Engineer: A valine at the very tip of the target's chain marks this site, on a putative pterin-4-alpha-carbinolamine dehydratase from Actinomycetes. The binder is a nanobody, numbered sequentially along its chain.

Target: MASDDSATGPRPLDPDEIDAARPTLPLWEWGDGVIRRSVEAPSFPAAIDFVRRVAEVAERRDHHPDIDIRWRTVTLALSTHSAGGLTVLDLESAREYDSLAPEPSV

Starting binder: QLQLVESGGGLVQAGGSMRLSCAASGFISTHVVGWHRQAPGKQRELVAKIWLDKTRYDDSVKGRFTISRDNTKNTVYLQMNSLKVEDTAVYYCAARVVNAFINRLYWGQGTQVTVSS

Predicted starting complex, target first:
Amino acid sequence: MASDDSATGPRPLDPDEIDAARPTLPLWEWGDGVIRRSVEAPSFPAAIDFVRRVAEVAERRDHHPDIDIRWRTVTLALSTHSAGGLTVLDLESAREYDSLAPEPSV
Amino acid sequence: QLQLVESGGGLVQAGGSMRLSCAASGFISTHVVGWHRQAPGKQRELVAKIWLDKTRYDDSVKGRFTISRDNTKNTVYLQMNSLKVEDTAVYYCAARVVNAFINRLYWGQGTQVTVSS
Repeated sequence: MASDDSATGPRPLDPDEIDAARPTLPLWEWGDGVIRRSVEAPSFPAAIDFVRRVAEVAERRDHHPDIDIRWRTVTLALSTHSAGGLTVLDLESAREYDSLAPEPSV
Repeated sequence: QLQLVESGGGLVQAGGSMRLSCAASGFISTHVVGWHRQAPGKQRELVAKIWLDKTRYDDSVKGRFTISRDNTKNTVYLQMNSLKVEDTAVYYCAARVVNAFINRLYWGQGTQVTVSS
């Protein structure tokens, strides 16, 4: 291509931006350029329904998490591999996934 | 290891009010915290829970009980108003952390609430 518009993607967050963002996503674990959250659903079908909703968001945003499903526990991991770490895409996705998550049992 | 200690129970007349406290030994801001109760001869039942300032109540206590959290004191409260004899039970605090590496349910020792007519 005569111009490479793919080089205009989001930049990696710097350490100050990460520190500022961390308390806004308290249910996510931060480390090694990745953020991860586990979600416990009330049943296995509810876990699958949650994954379906995550998939819809991921397609719309063109930004996809790693998804691990163990019975009724779903673990999402977000990173921007092309940027070598976390970007605003990861943060925005995490916030939307928080709104989809079922309430935990106690 | 998280420890939960309930307090505030006792004897109260029907129609009265009482506040229970659940003091945690550590941070509980991201935990789901609930109050359960167990009346004599009955199974333990969830009464109220709080998670990220979202609250849920059993239908039998809705409008009369309020769960709240003070994260600076690591304490969760259950305000019980318009108490009825059928509210008599041992009340237990429970907390669960929800993350990828810890999925453990912690219980307090319980506090007796007795509502007399």

Analyst: Every structure and every verdict on binding here comes from computation, not experiment. That valine, Val106, ends a target tail running through Glu103, Pro104 and Ser105. Each step is compared with the reference, the best design so far, initially the starting binder.

Engineer: The binder's Lys49, in CDR2, forms a salt bridge with target Glu103, hydrogen-bonds to the Pro104 backbone and rests against Val106. What does K49G do?

Analyst: It gives a poorer predicted binder, with no reliable placement on the target. Glycine has neither charge nor reach, so it probably leaves the tail less well held.

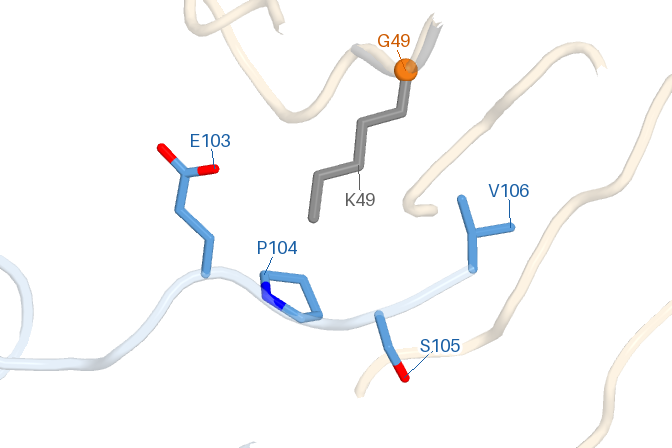
K49G is overlaid on the reference pose by target Glu103 through Val106, with the old side chain gray, the change orange and target residues blue. Throughout, dashed lines are the polar contacts of just the one model drawn; only those that persist from model to model count as bonds in the text.

Engineer: In CDR3, Arg96 hydrogen-bonds to the backbone of target Ser105. How does R96Q fare?

Analyst: It is expected to reduce affinity sharply, and the complex becomes uncertain. Glutamine can donate hydrogen bonds too, which suggests that arginine's length or positive charge matters.

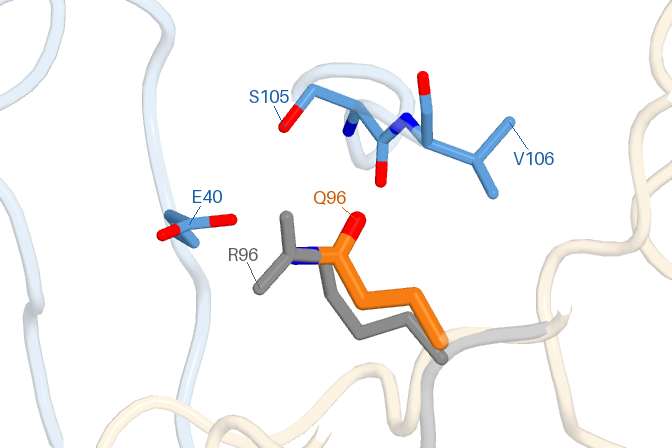
R96Q is overlaid on the reference pose near target Glu40, Ser105 and Val106.

Engineer: And R96K, at that same contact with the target's Ser105 backbone?

Analyst: Predicted affinity is about level, so arginine stays. Lysine bonds to both backbone and side chain of target Ser105 and forms a salt bridge with Glu40, while binder Asn99 and Ala100 lose contacts with target Glu29 and Ser38, respectively. A long, positive side chain seems to be what counts.

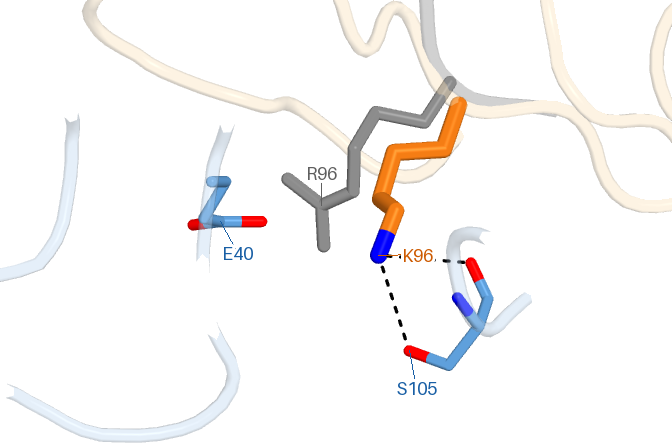
R96K is shown with target Glu40 and Ser105.

Engineer: Gly34, in CDR1, only grazes target Val106. What happens with G34V?

Analyst: The variant is a poorer predicted binder and has no dependable pose. The added side chain may take up room that the target's terminal valine needs.

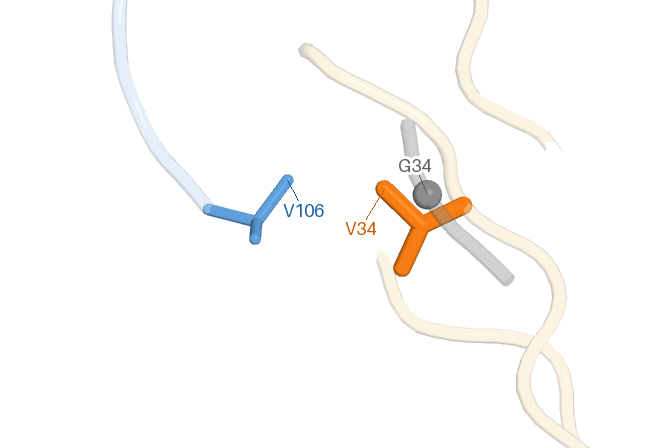
G34V is shown beside target Val106.

Engineer: Asn99, in CDR3, lies against target Glu29. What about N99T?

Analyst: This is a far better predicted binder and becomes the reference. Threonine itself only brushes target Glu29, Ser38 and Thr73. Elsewhere, binder Lys54 gains a salt bridge with target Glu103, binder Arg96 adds a hydrogen bond to target Ser105, and binder Leu105 meets target Val106. Threonine's short, beta-branched side chain may favor a CDR3 shape that brings other residues onto the tail.

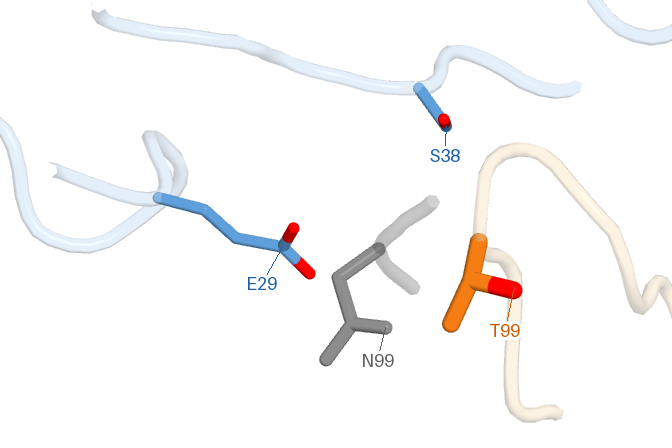
N99T is shown with target Glu29 and Ser38.

Engineer: Starting from Thr99 and those light contacts, what does T99L do?

Analyst: It is expected to reduce affinity. Leucine leans on target Glu29, and binder Phe101 and Asn103 gain contacts along the target's strands. However, binder Thr30 and Arg96 lose their packing against target Leu27 and Glu40, respectively. The larger residue may shift the binder into a less favorable fit.

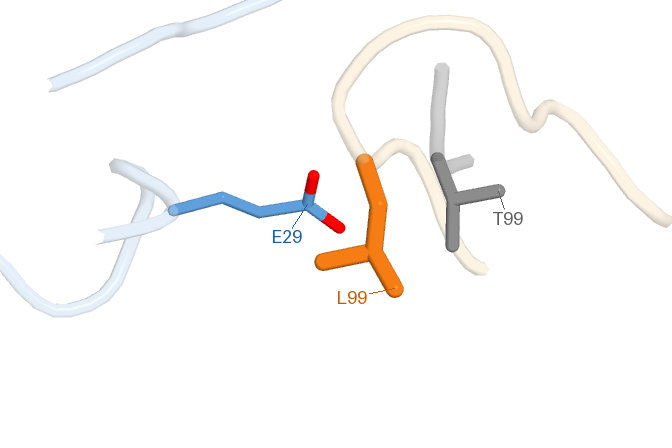
T99L is shown by target Glu29, with the reference binder laid onto the new pose.

Engineer: In this reference, binder Arg96 bonds to target Ser105, packs and pairs with Glu40, and sits near the like charge of Arg72. How about R96L?

Analyst: That makes a much poorer predicted binder, with no trustworthy pose. Leucine removes any repulsion from target Arg72, but it can form neither the salt bridge nor the hydrogen bonds, which probably matter more.

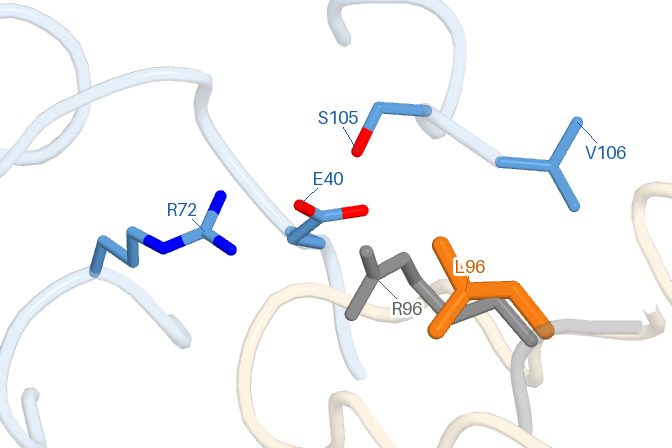
R96L is overlaid on the reference pose among target Glu40, Arg72, Ser105 and Val106.

Engineer: Trp51, in CDR2, sits against target Leu27, Glu103 and Pro104. What follows from W51A?

Analyst: The change is expected to reduce affinity greatly, and no clear binding arrangement emerges. Alanine is presumably too small to bridge the target's Leu27 loop and its tail as the ring does.

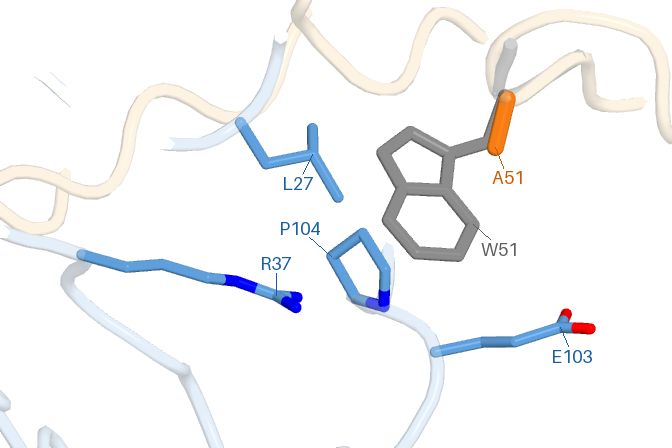
W51A is overlaid on the reference pose with target Leu27, Arg37, Glu103 and Pro104.

Engineer: The binder's Asn103, in CDR3, hydrogen-bonds to target Thr73. Where does N103E land?

Analyst: It is a far poorer predicted binder that cannot be placed with confidence. With target Glu40 nearby, repulsion between acids is plausible, as is the loss of asparagine's hydrogen-bond donor.

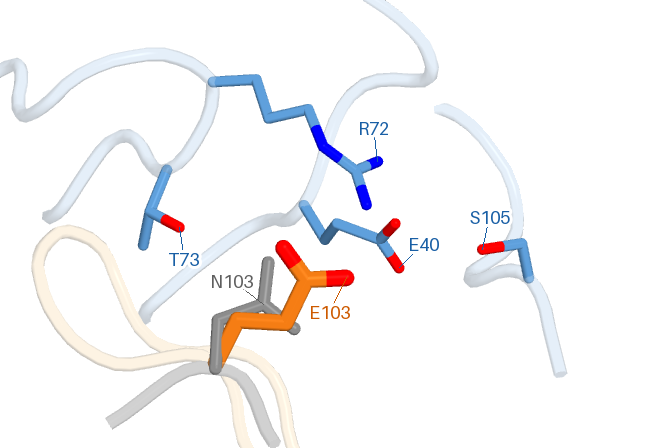
N103E is overlaid on the reference pose near target Glu40, Arg72, Thr73 and Ser105.

Engineer: Arg56, in CDR2, forms a salt bridge with target Glu103. What does R56K give?

Analyst: Predicted binding is essentially unchanged, and the reference keeps arginine. Lysine makes no lasting contact with the target, so this bridge looks dispensable, perhaps because binder Lys54 also pairs with that glutamate.

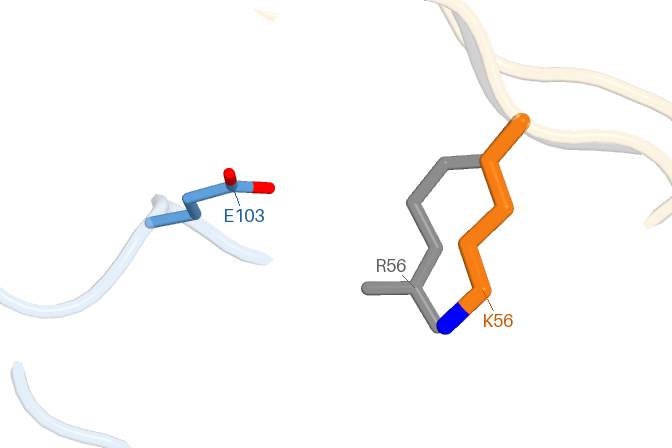
R56K is shown with target Glu103.

Engineer: Thr30, in CDR1, rests on target Pro26 and Leu27. How does T30A compare?

Analyst: It is expected to reduce affinity substantially. Alanine still touches both residues. Elsewhere, binder Lys49 replaces Lys54 in pairing with target Glu103, and binder Arg96 loses packing against target Glu40, among other shifts. These contacts do not explain so large a drop.

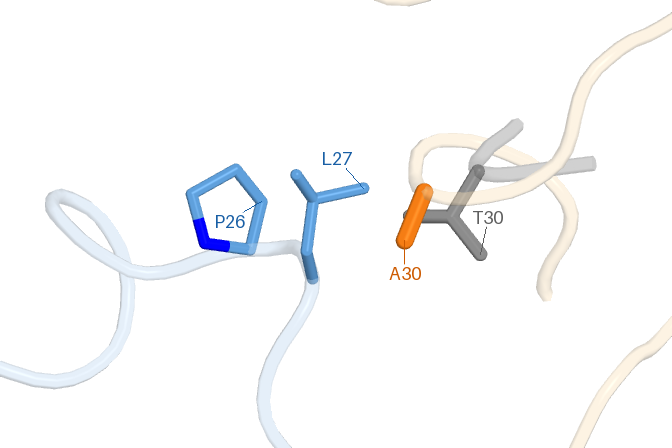
T30A is shown against target Pro26 and Leu27.

Engineer: Back at binder Thr99, which skims target Glu29, Ser38 and Thr73, what about T99H?

Analyst: The result is a much poorer predicted binder. Histidine hydrogen-bonds to target Glu29, and binder Val98 reaches target Pro104, but the binder loses the Lys54 salt bridge and Arg96's packing against target Glu40. As with leucine, a bigger side chain may buy a local contact at the expense of the wider fit.

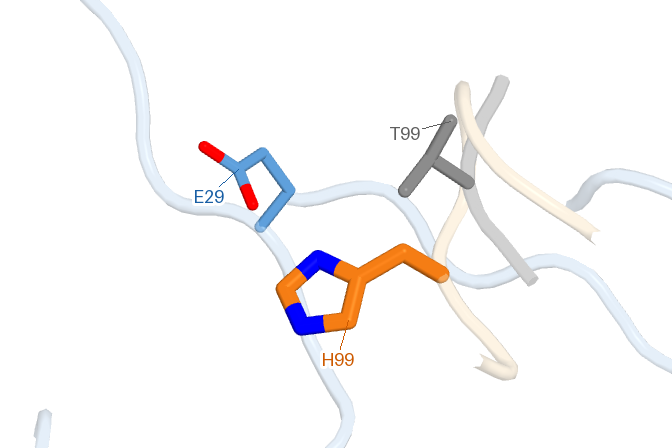
T99H is shown by target Glu29, with the reference binder laid onto the new pose.

Engineer: W51H changes the binder ring that lies against target Leu27, Glu103 and Pro104. What is the outcome?

Analyst: Expected affinity stays about the same, and tryptophan is retained. Histidine keeps the packing with target Leu27 and Pro104, while binder Lys49 takes over from Lys54 at target Glu103. Set beside alanine, this suggests that a flat ring spanning the leucine and proline is enough.

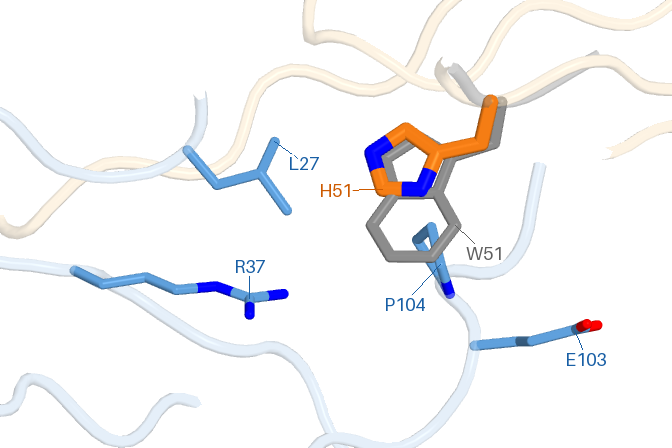
W51H is shown with target Leu27, Arg37, Glu103 and Pro104.

Engineer: And G34Q, where the binder's glycine just reaches target Val106?

Analyst: That is expected to reduce affinity severely, leaving no reliable pose. Both a hydrophobic and a polar replacement fall behind glycine, so space is the likely constraint.

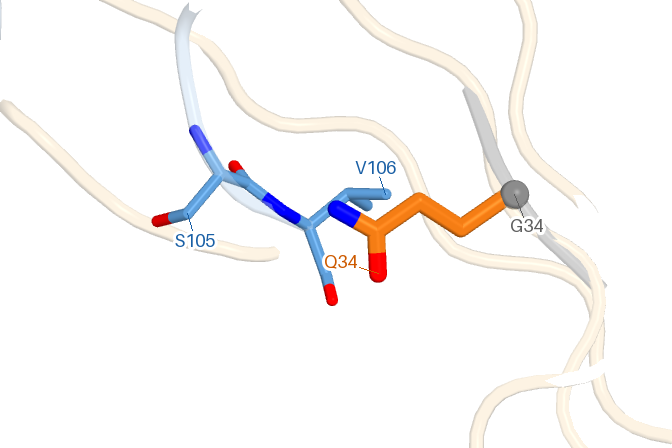
G34Q is overlaid on the reference pose beside target Ser105 and Val106.

Engineer: What does T99Q do in place of threonine's faint contacts with target Glu29, Ser38 and Thr73?

Analyst: It yields a poorer predicted binder. Glutamine lies against target Glu29 and makes a backbone hydrogen bond to Ser38, and binder Val98 and Ala100 add contacts too. Yet binder Arg96 loses a hydrogen bond to target Ser105, and binder Leu105 leaves target Val106. Gains on the strands apparently do not repay losses on the tail.

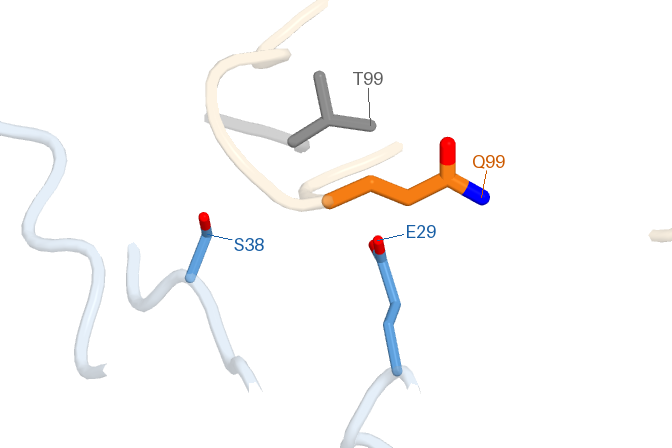
T99Q is shown with target Glu29 and Ser38.

Engineer: Leu52, in CDR2, presses against target Leu27. How does L52G fare?

Analyst: It is expected to enhance affinity and becomes the reference. Glycine only grazes target Pro26 and Leu27. Binder Lys49 now packs and pairs with target Glu103 as the Lys54 bridge goes, and binder Phe101 meets target Arg70. Binder Thr30 and Arg96 give up packing against target Pro26 and Glu40, respectively. Less bulk or a freer backbone may let CDR2 settle more comfortably.

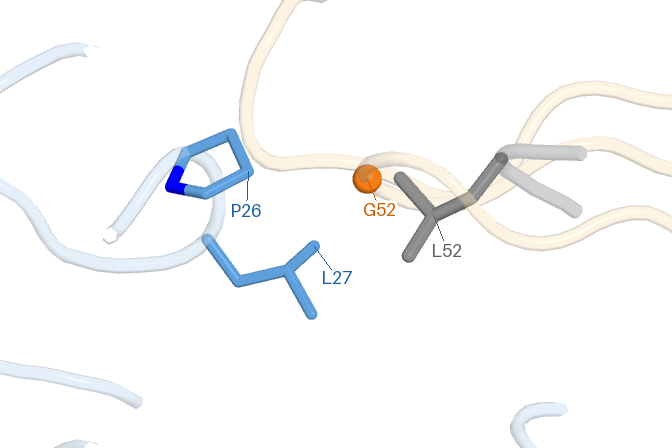
L52G is shown with target Pro26 and Leu27.

Engineer: Which design ranks highest overall?

Analyst: The one carrying N99T+L52G. It is a far better predicted binder than the start, and its interface is modelled with confidence.

Final binder: QLQLVESGGGLVQAGGSMRLSCAASGFISTHVVGWHRQAPGKQRELVAKIWGDKTRYDDSVKGRFTISRDNTKNTVYLQMNSLKVEDTAVYYCAARVVTAFINRLYWGQGTQVTVSS

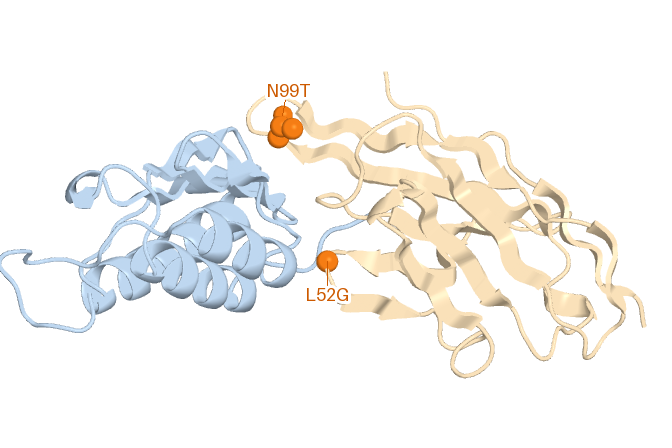
The whole complex shows the target in pale blue and the binder in pale orange, with N99T+L52G as orange spheres.

Engineer: So what does this target want from a binder?

Analyst: The predictions favor a close hold on its tail. That means a long, positive side chain at binder position 96, arginine or lysine, for target Glu40 and Ser105, and binder Lys49 for target Glu103, Pro104 and Val106. They also favor a ring at binder position 51, tryptophan or histidine, across target Leu27 and Pro104. Binder Val32, His36 and Leu105 also meet the terminal valine, though no step tests them.

Around that core, the predictions prefer small binder residues: glycine at 34 and 52, and threonine at 30 and 99. Position 56 accepts arginine or lysine. They argue against glutamine or leucine at 96, stripping the side chain from 49 or 51, alanine at 30, glutamate at 103, and added bulk at 34 or 99, even where a larger residue makes new contacts of its own.